Interviewer: The target is a gamma-butyrobetaine hydroxylase-like N-terminal domain-containing protein from Gammaproteobacteria: MQPKTKPTDIILHNQSRTLELLFDNGERFQLPWEYLRVFSPSKEVRARFGKDRILVLDKQDVVLEKIKPIGNYAVKLYFSDGHNSGLYDWRFLYELGINQASYWQEHLDRVAQLDN

The starting nanobody is: EVQLVESGGGLVQPGGSLRLSCAASGFPLVGNIWIHWVRRAPGKGEELVARISFDDGSTYYADSVKGRFTISADISKNTAYLQMNSLRVEDTAVYYCARVIVDRYGGLRIIYFDHWGQGTLVTVSS

Designer: All structures and binding effects here are computed, and none has been checked by experiment.

Interviewer: With each chain numbered sequentially, should I expect the binder mutation R109H to boost binding?

Designer: No, expect no change, so the start remains the parent, the design we build on. In the binder's CDR3 loop, Arg109 forms a salt bridge with target Asp9. Histidine loses it but keeps the backbone hydrogen bonds to target Thr8 and Ile10. Binder Tyr112 also gains contact with target Ile67, which may compensate.

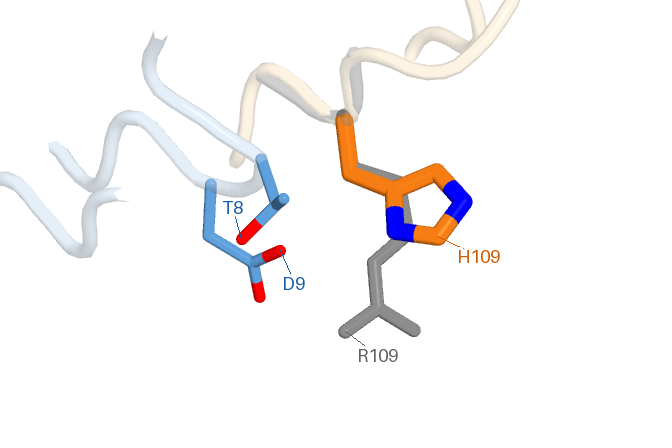
R109H beside target Thr8 and Asp9, with the old side chain gray, the new one orange and target residues blue. Only one of the repeated predictions is pictured each time, with dashes for its possible hydrogen bonds; the discussion ignores those that don't recur across predictions.

Interviewer: Quick sanity check on F113Y: gain, loss, or wash?

Designer: A predicted wash. Either ring at this CDR3 position rests against target Ile11 and His13, while the backbone hydrogen bond shifts from target Leu12 to Asn14. The added hydroxyl seems to offer nothing useful.

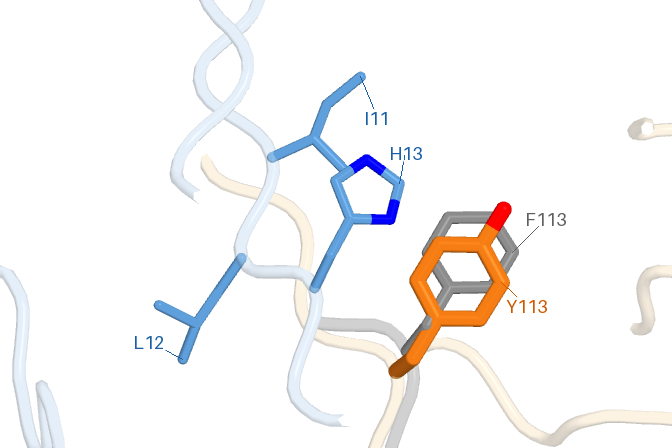
F113Y with target Ile11, Leu12 and His13.

Interviewer: If Y112D were the only difference from the parent, would binding remain the same?

Designer: Yes, it is predicted to stay about the same. Aspartate lies against target Leu12 as tyrosine does, although binder Phe113 loses touch with target His13. In this parent, the ring at CDR3 position 112 appears dispensable.

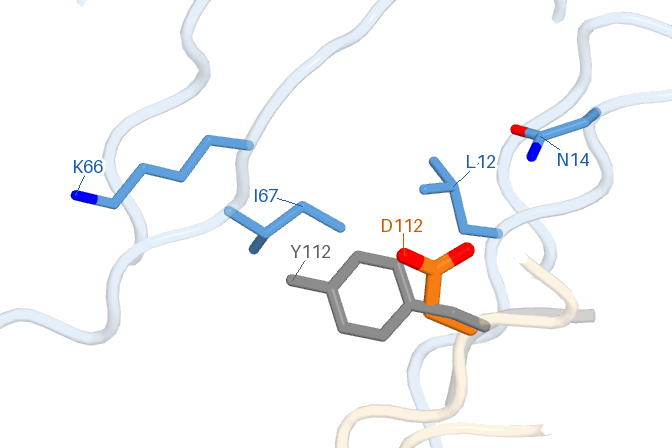
Y112D among target Leu12, Asn14, Lys66 and Ile67.

Interviewer: Is binding diminished in the Y105W candidate?

Designer: No, modeled binding is undiminished, though no better. Binder Tyr105, also in CDR3, sits against target Pro69, a common pairing of an aromatic ring with proline. Tryptophan preserves that and adds a hydrogen bond to the backbone of target Gly71, without evident benefit. Tyrosine stays.

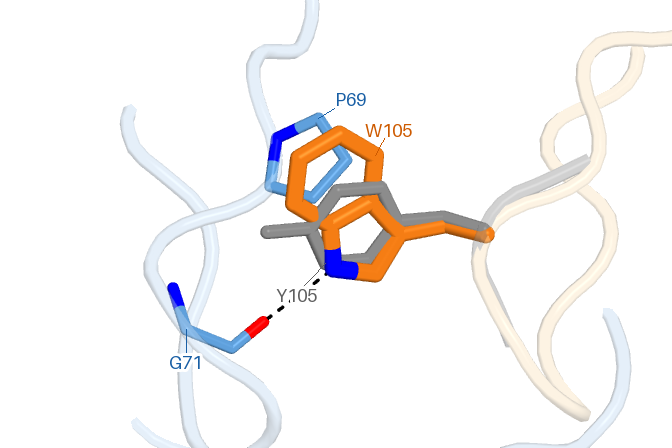
Y105W near target Pro69 and Gly71.

Interviewer: Should I expect F54I to strengthen binding?

Designer: No, expect much the same. Neither residue at this CDR2 position makes lasting contact with the target. Elsewhere, binder Tyr112 engages target Ile67 and binder Asp114 gains a backbone hydrogen bond to target Asn14, but the candidate doesn't displace the parent.

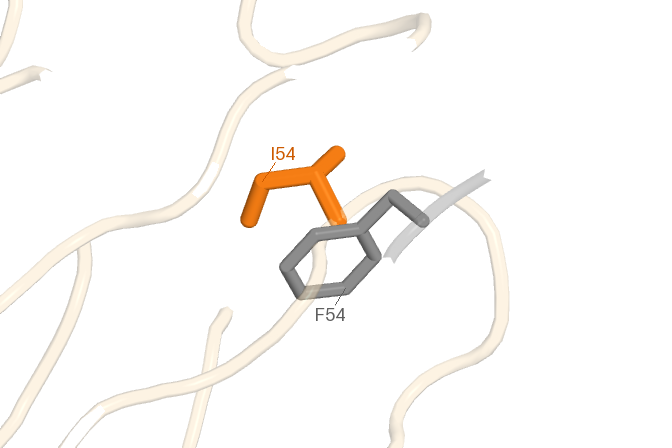
F54I, with no target residue near enough to draw.

Interviewer: How about F113I: gain, loss, or wash?

Designer: A predicted gain, and this becomes the parent. Isoleucine gives up the ring's contact with target His13 but keeps the packing against Ile11 and the backbone pairing with Leu12. Binder Tyr112 gains a hydrogen bond to the backbone of target Ile67. CDR3 runs alongside a target strand here, and beta-branched residues favor that extended shape, which may explain why isoleucine outdoes both phenylalanine and tyrosine.

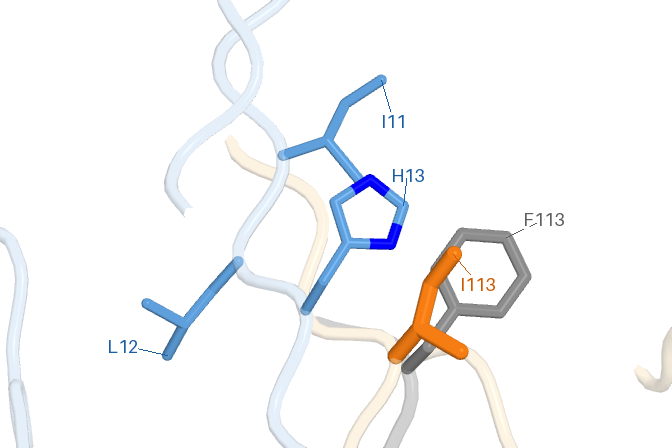
F113I with target Ile11, Leu12 and His13.

Interviewer: If G107L and L108D were the only differences from this parent, would binding remain the same?

Designer: No, predicted binding falls sharply, and the pair is dropped. In the parent's CDR3, Gly107 only grazes target Thr8, while Leu108 nestles among target Pro7, Thr8, Asp9, Ile10 and Trp90. The candidate can't be placed reliably on the target, so its contacts are unknown. A negative charge in that partly greasy patch, close to target Asp9, is a plausible cause, but replacing the flexible glycine could contribute too.

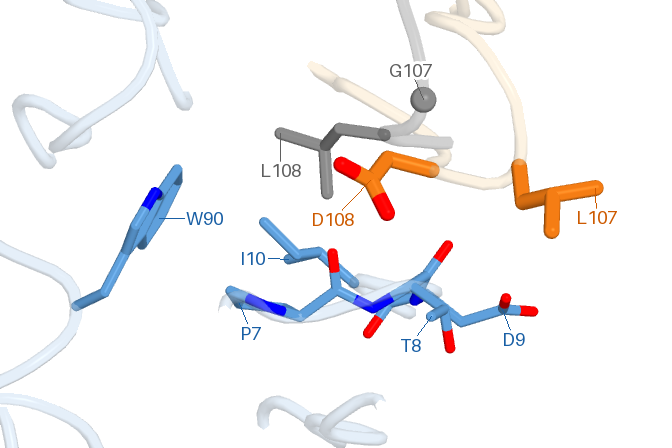
G107L and L108D with target Pro7, Thr8, Asp9, Ile10 and Trp90.

Interviewer: Is binding diminished with W34Q?

Designer: No, the prediction is that it's enhanced, so the mutation is carried forward. Neither tryptophan nor glutamine at this CDR1 position touches the target consistently. Binder Tyr112 gains packing against target Ile67, so an indirect effect on CDR3 is possible, but the contacts don't really explain the improvement.

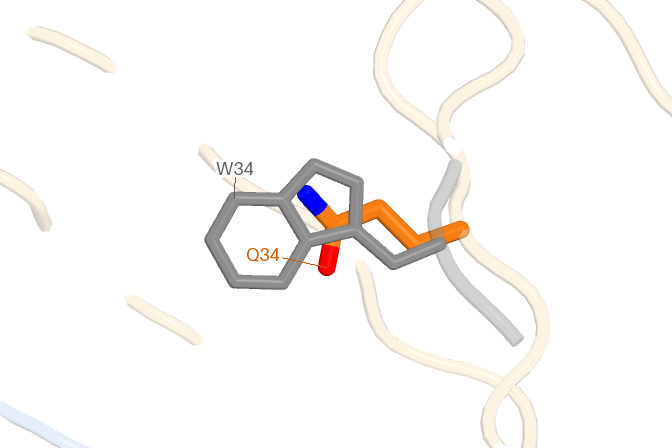
W34Q, with no target residue close enough to show.

Interviewer: A quick check on L108F with I111Y: should I expect a boost?

Designer: No, expect a decline, and the parent stands. Phenylalanine at 108 retains target Thr8, Ile10 and Trp90 but trades Pro7 and Asp9 for Pro69. Tyrosine at 111 keeps isoleucine's backbone pairing and its contact with target Ile11, and adds packing and a hydrogen bond with target Asp9.

Meanwhile, binder Ile110 picks up target Ile10, but binder Arg109 loses its salt bridge and Asp114 its bond to target Asn14. The larger rings may disturb the fit of CDR3 along the strand, though this candidate can't apportion the blame.

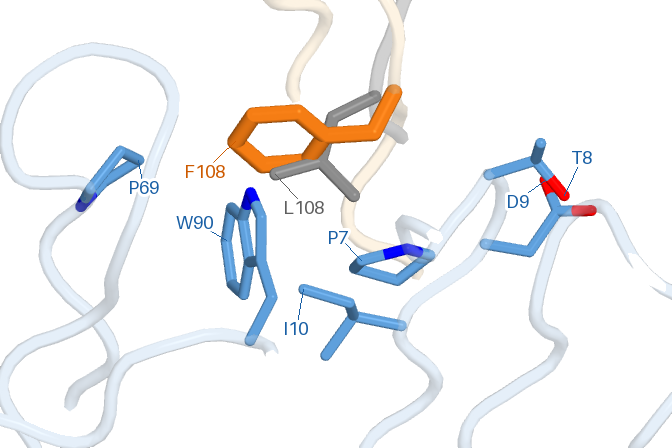
L108F among target Pro7, Thr8, Asp9, Ile10, Pro69 and Trp90.

Interviewer: D103Y together with G107F: gain, loss, or wash?

Designer: A computed gain, and both CDR3 mutations enter the parent. Position 103 has no stable target contact before or after. At 107, where glycine merely brushes target Thr8, phenylalanine reaches target Lys6, Asn72 and Trp90, while binder Tyr112 stops packing against target Ile67. Covering more surface with a ring could help, but so could changing the loop's charge or shape at 103. Neither gets sole credit.

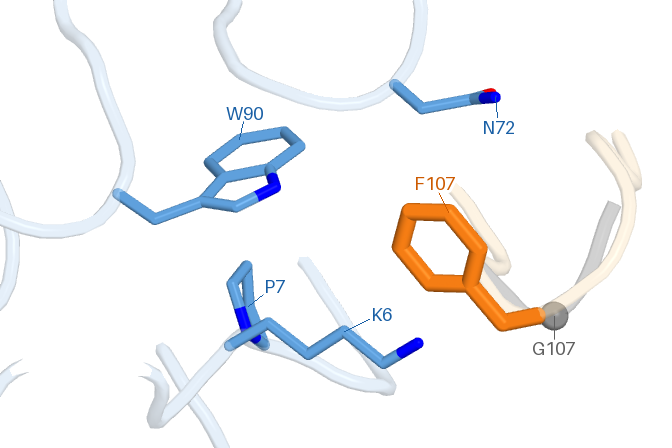
G107F with target Lys6, Pro7, Asn72 and Trp90.

Interviewer: If only R109Q and Y112L separated a candidate from that parent, would binding hold steady?

Designer: No, it is predicted to decrease, so neither is kept. Glutamine preserves the backbone bonds to target Thr8 and Ile10 but loses the salt bridge to Asp9. Leucine still meets target Leu12 but has no hydroxyl for the backbone of Ile67. Since losing the salt bridge is tolerated in R109H, the cost may come from the missing tyrosine bond or from losing both together.

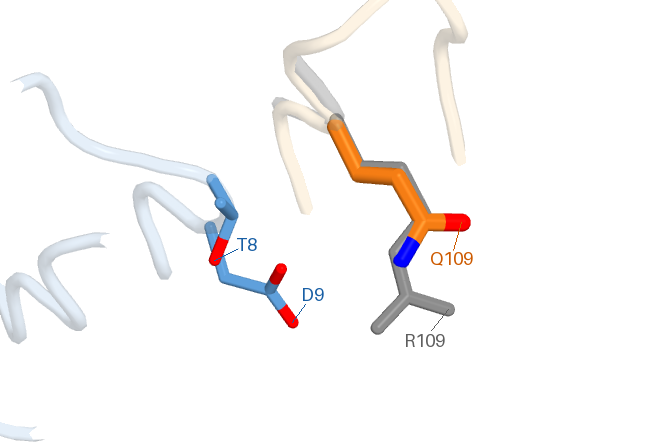
R109Q beside target Thr8 and Asp9.

Interviewer: Is binding diminished in the I111F candidate?

Designer: Yes, modeled binding is diminished, and isoleucine stays. Phenylalanine maintains the backbone bonds to target Ile10 and Leu12 and touches Asp9 as well as Ile11. However, binder Leu108 comes away from target Trp90, and binder Ile113 loses a backbone bond to target Asn14. I infer that a ring here unsettles its neighbors, which also fits the candidate containing I111Y.

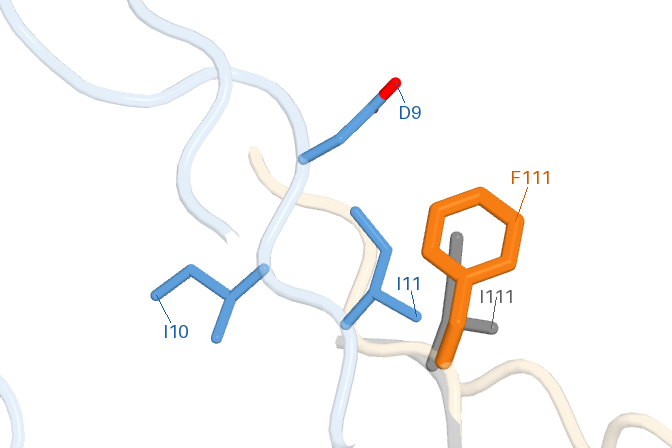
I111F with target Asp9, Ile10 and Ile11.

Interviewer: Should I expect Y112A to improve binding?

Designer: No, expect it to weaken, so tyrosine is retained. Alanine still touches target Leu12, but the hydrogen bond to target Ile67 disappears, as does the bond from binder Asp114 to target Asn14. New contact between binder Ile111 and target Asp9 doesn't make up for it. Y112D is tolerated in a parent lacking the Ile67 bond, so tyrosine may matter mainly once that bond forms, although aspartate and alanine could simply behave differently.

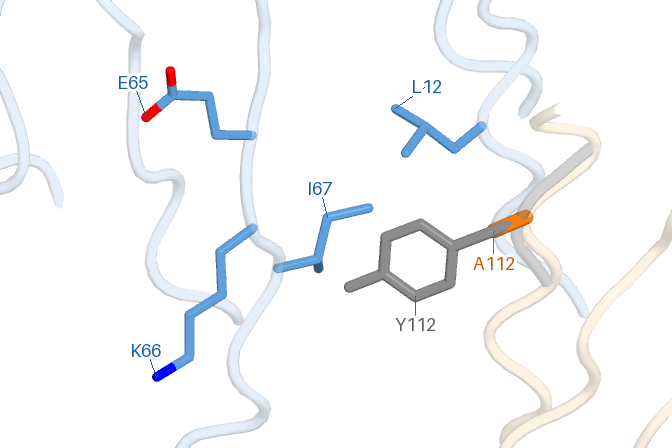
Y112A among target Leu12, Glu65, Lys66 and Ile67.

Interviewer: Sanity check on R104Y plus F107G: gain, loss, or wash?

Designer: A wash in the predictions, leaving the parent unchanged. Neither residue at CDR3 position 104 holds on to the target. Glycine at 107 surrenders the ring's contacts with target Lys6, Asn72 and Trp90 and just skims Thr8. Either binder Tyr104 compensates indirectly, or Phe107 contributes less than its contacts suggest.

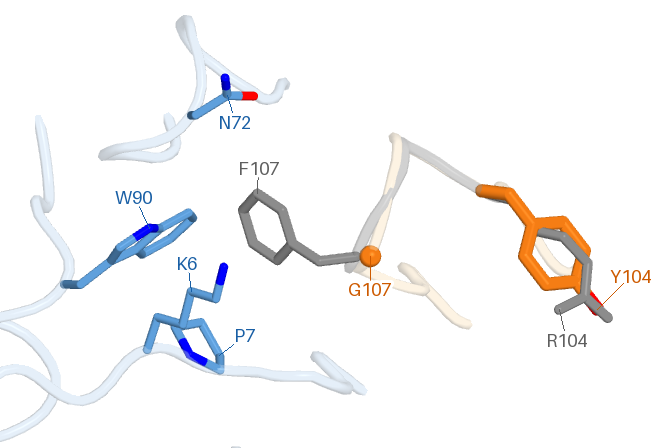
F107G and R104Y with target Lys6, Pro7, Asn72 and Trp90.

Interviewer: If Y105F were the only difference, would binding remain the same?

Designer: Yes, it is expected to be about the same, and the parent is kept. Phenylalanine leans on target Pro69 just as tyrosine does. Together with Y105W, this suggests that the choice of aromatic ring matters little and the hydroxyl is optional.

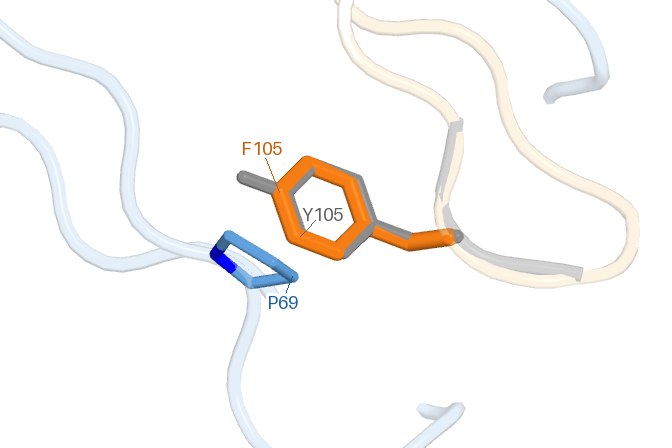
Y105F next to target Pro69.

Interviewer: Which design comes out best overall?

Designer: The one carrying W34Q, D103Y, G107F and F113I. It is predicted to bind far better than the start, and its interface is modeled with confidence. Its sequence is: EVQLVESGGGLVQPGGSLRLSCAASGFPLVGNIQIHWVRRAPGKGEELVARISFDDGSTYYADSVKGRFTISADISKNTAYLQMNSLRVEDTAVYYCARVIVYRYGFLRIIYIDHWGQGTLVTVSS

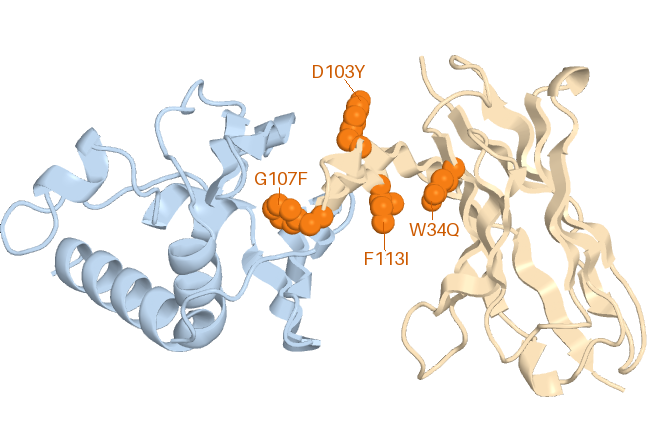
The whole final complex, with the target pale blue, the binder pale orange and side chains that differ from the start as orange spheres.

Interviewer: What does this target want from a binder?

Designer: The predictions favor an extended CDR3 whose backbone, at positions 109, 111 and 113, pairs with the target from Thr8 to Asn14. They prefer isoleucine to the aromatic residues tried at 111 and 113, both facing target Ile11. Around that strand they favor hydrophobic packing: binder Leu108 by target Ile10 and Trp90, binder Ile110 against target Ile67 and Pro69, and a ring at 105 against target Pro69, where all those tried serve alike.

Binder Tyr112 looks worth keeping when it bonds to target Ile67, whereas Arg109 can give way to histidine, at least in the starting design. Binder Asp114 and framework Trp116 meet target Asn14 and Gln15, though no candidate varies them or Ile110. The predictions also favor binder Gln34, and Tyr103 with Phe107 as a pair, for reasons the contacts don't settle.

They argue against bulky rings at 111, trimming 112 to alanine, combining R109Q with Y112L and, most strongly, placing aspartate at 108 alongside leucine at 107.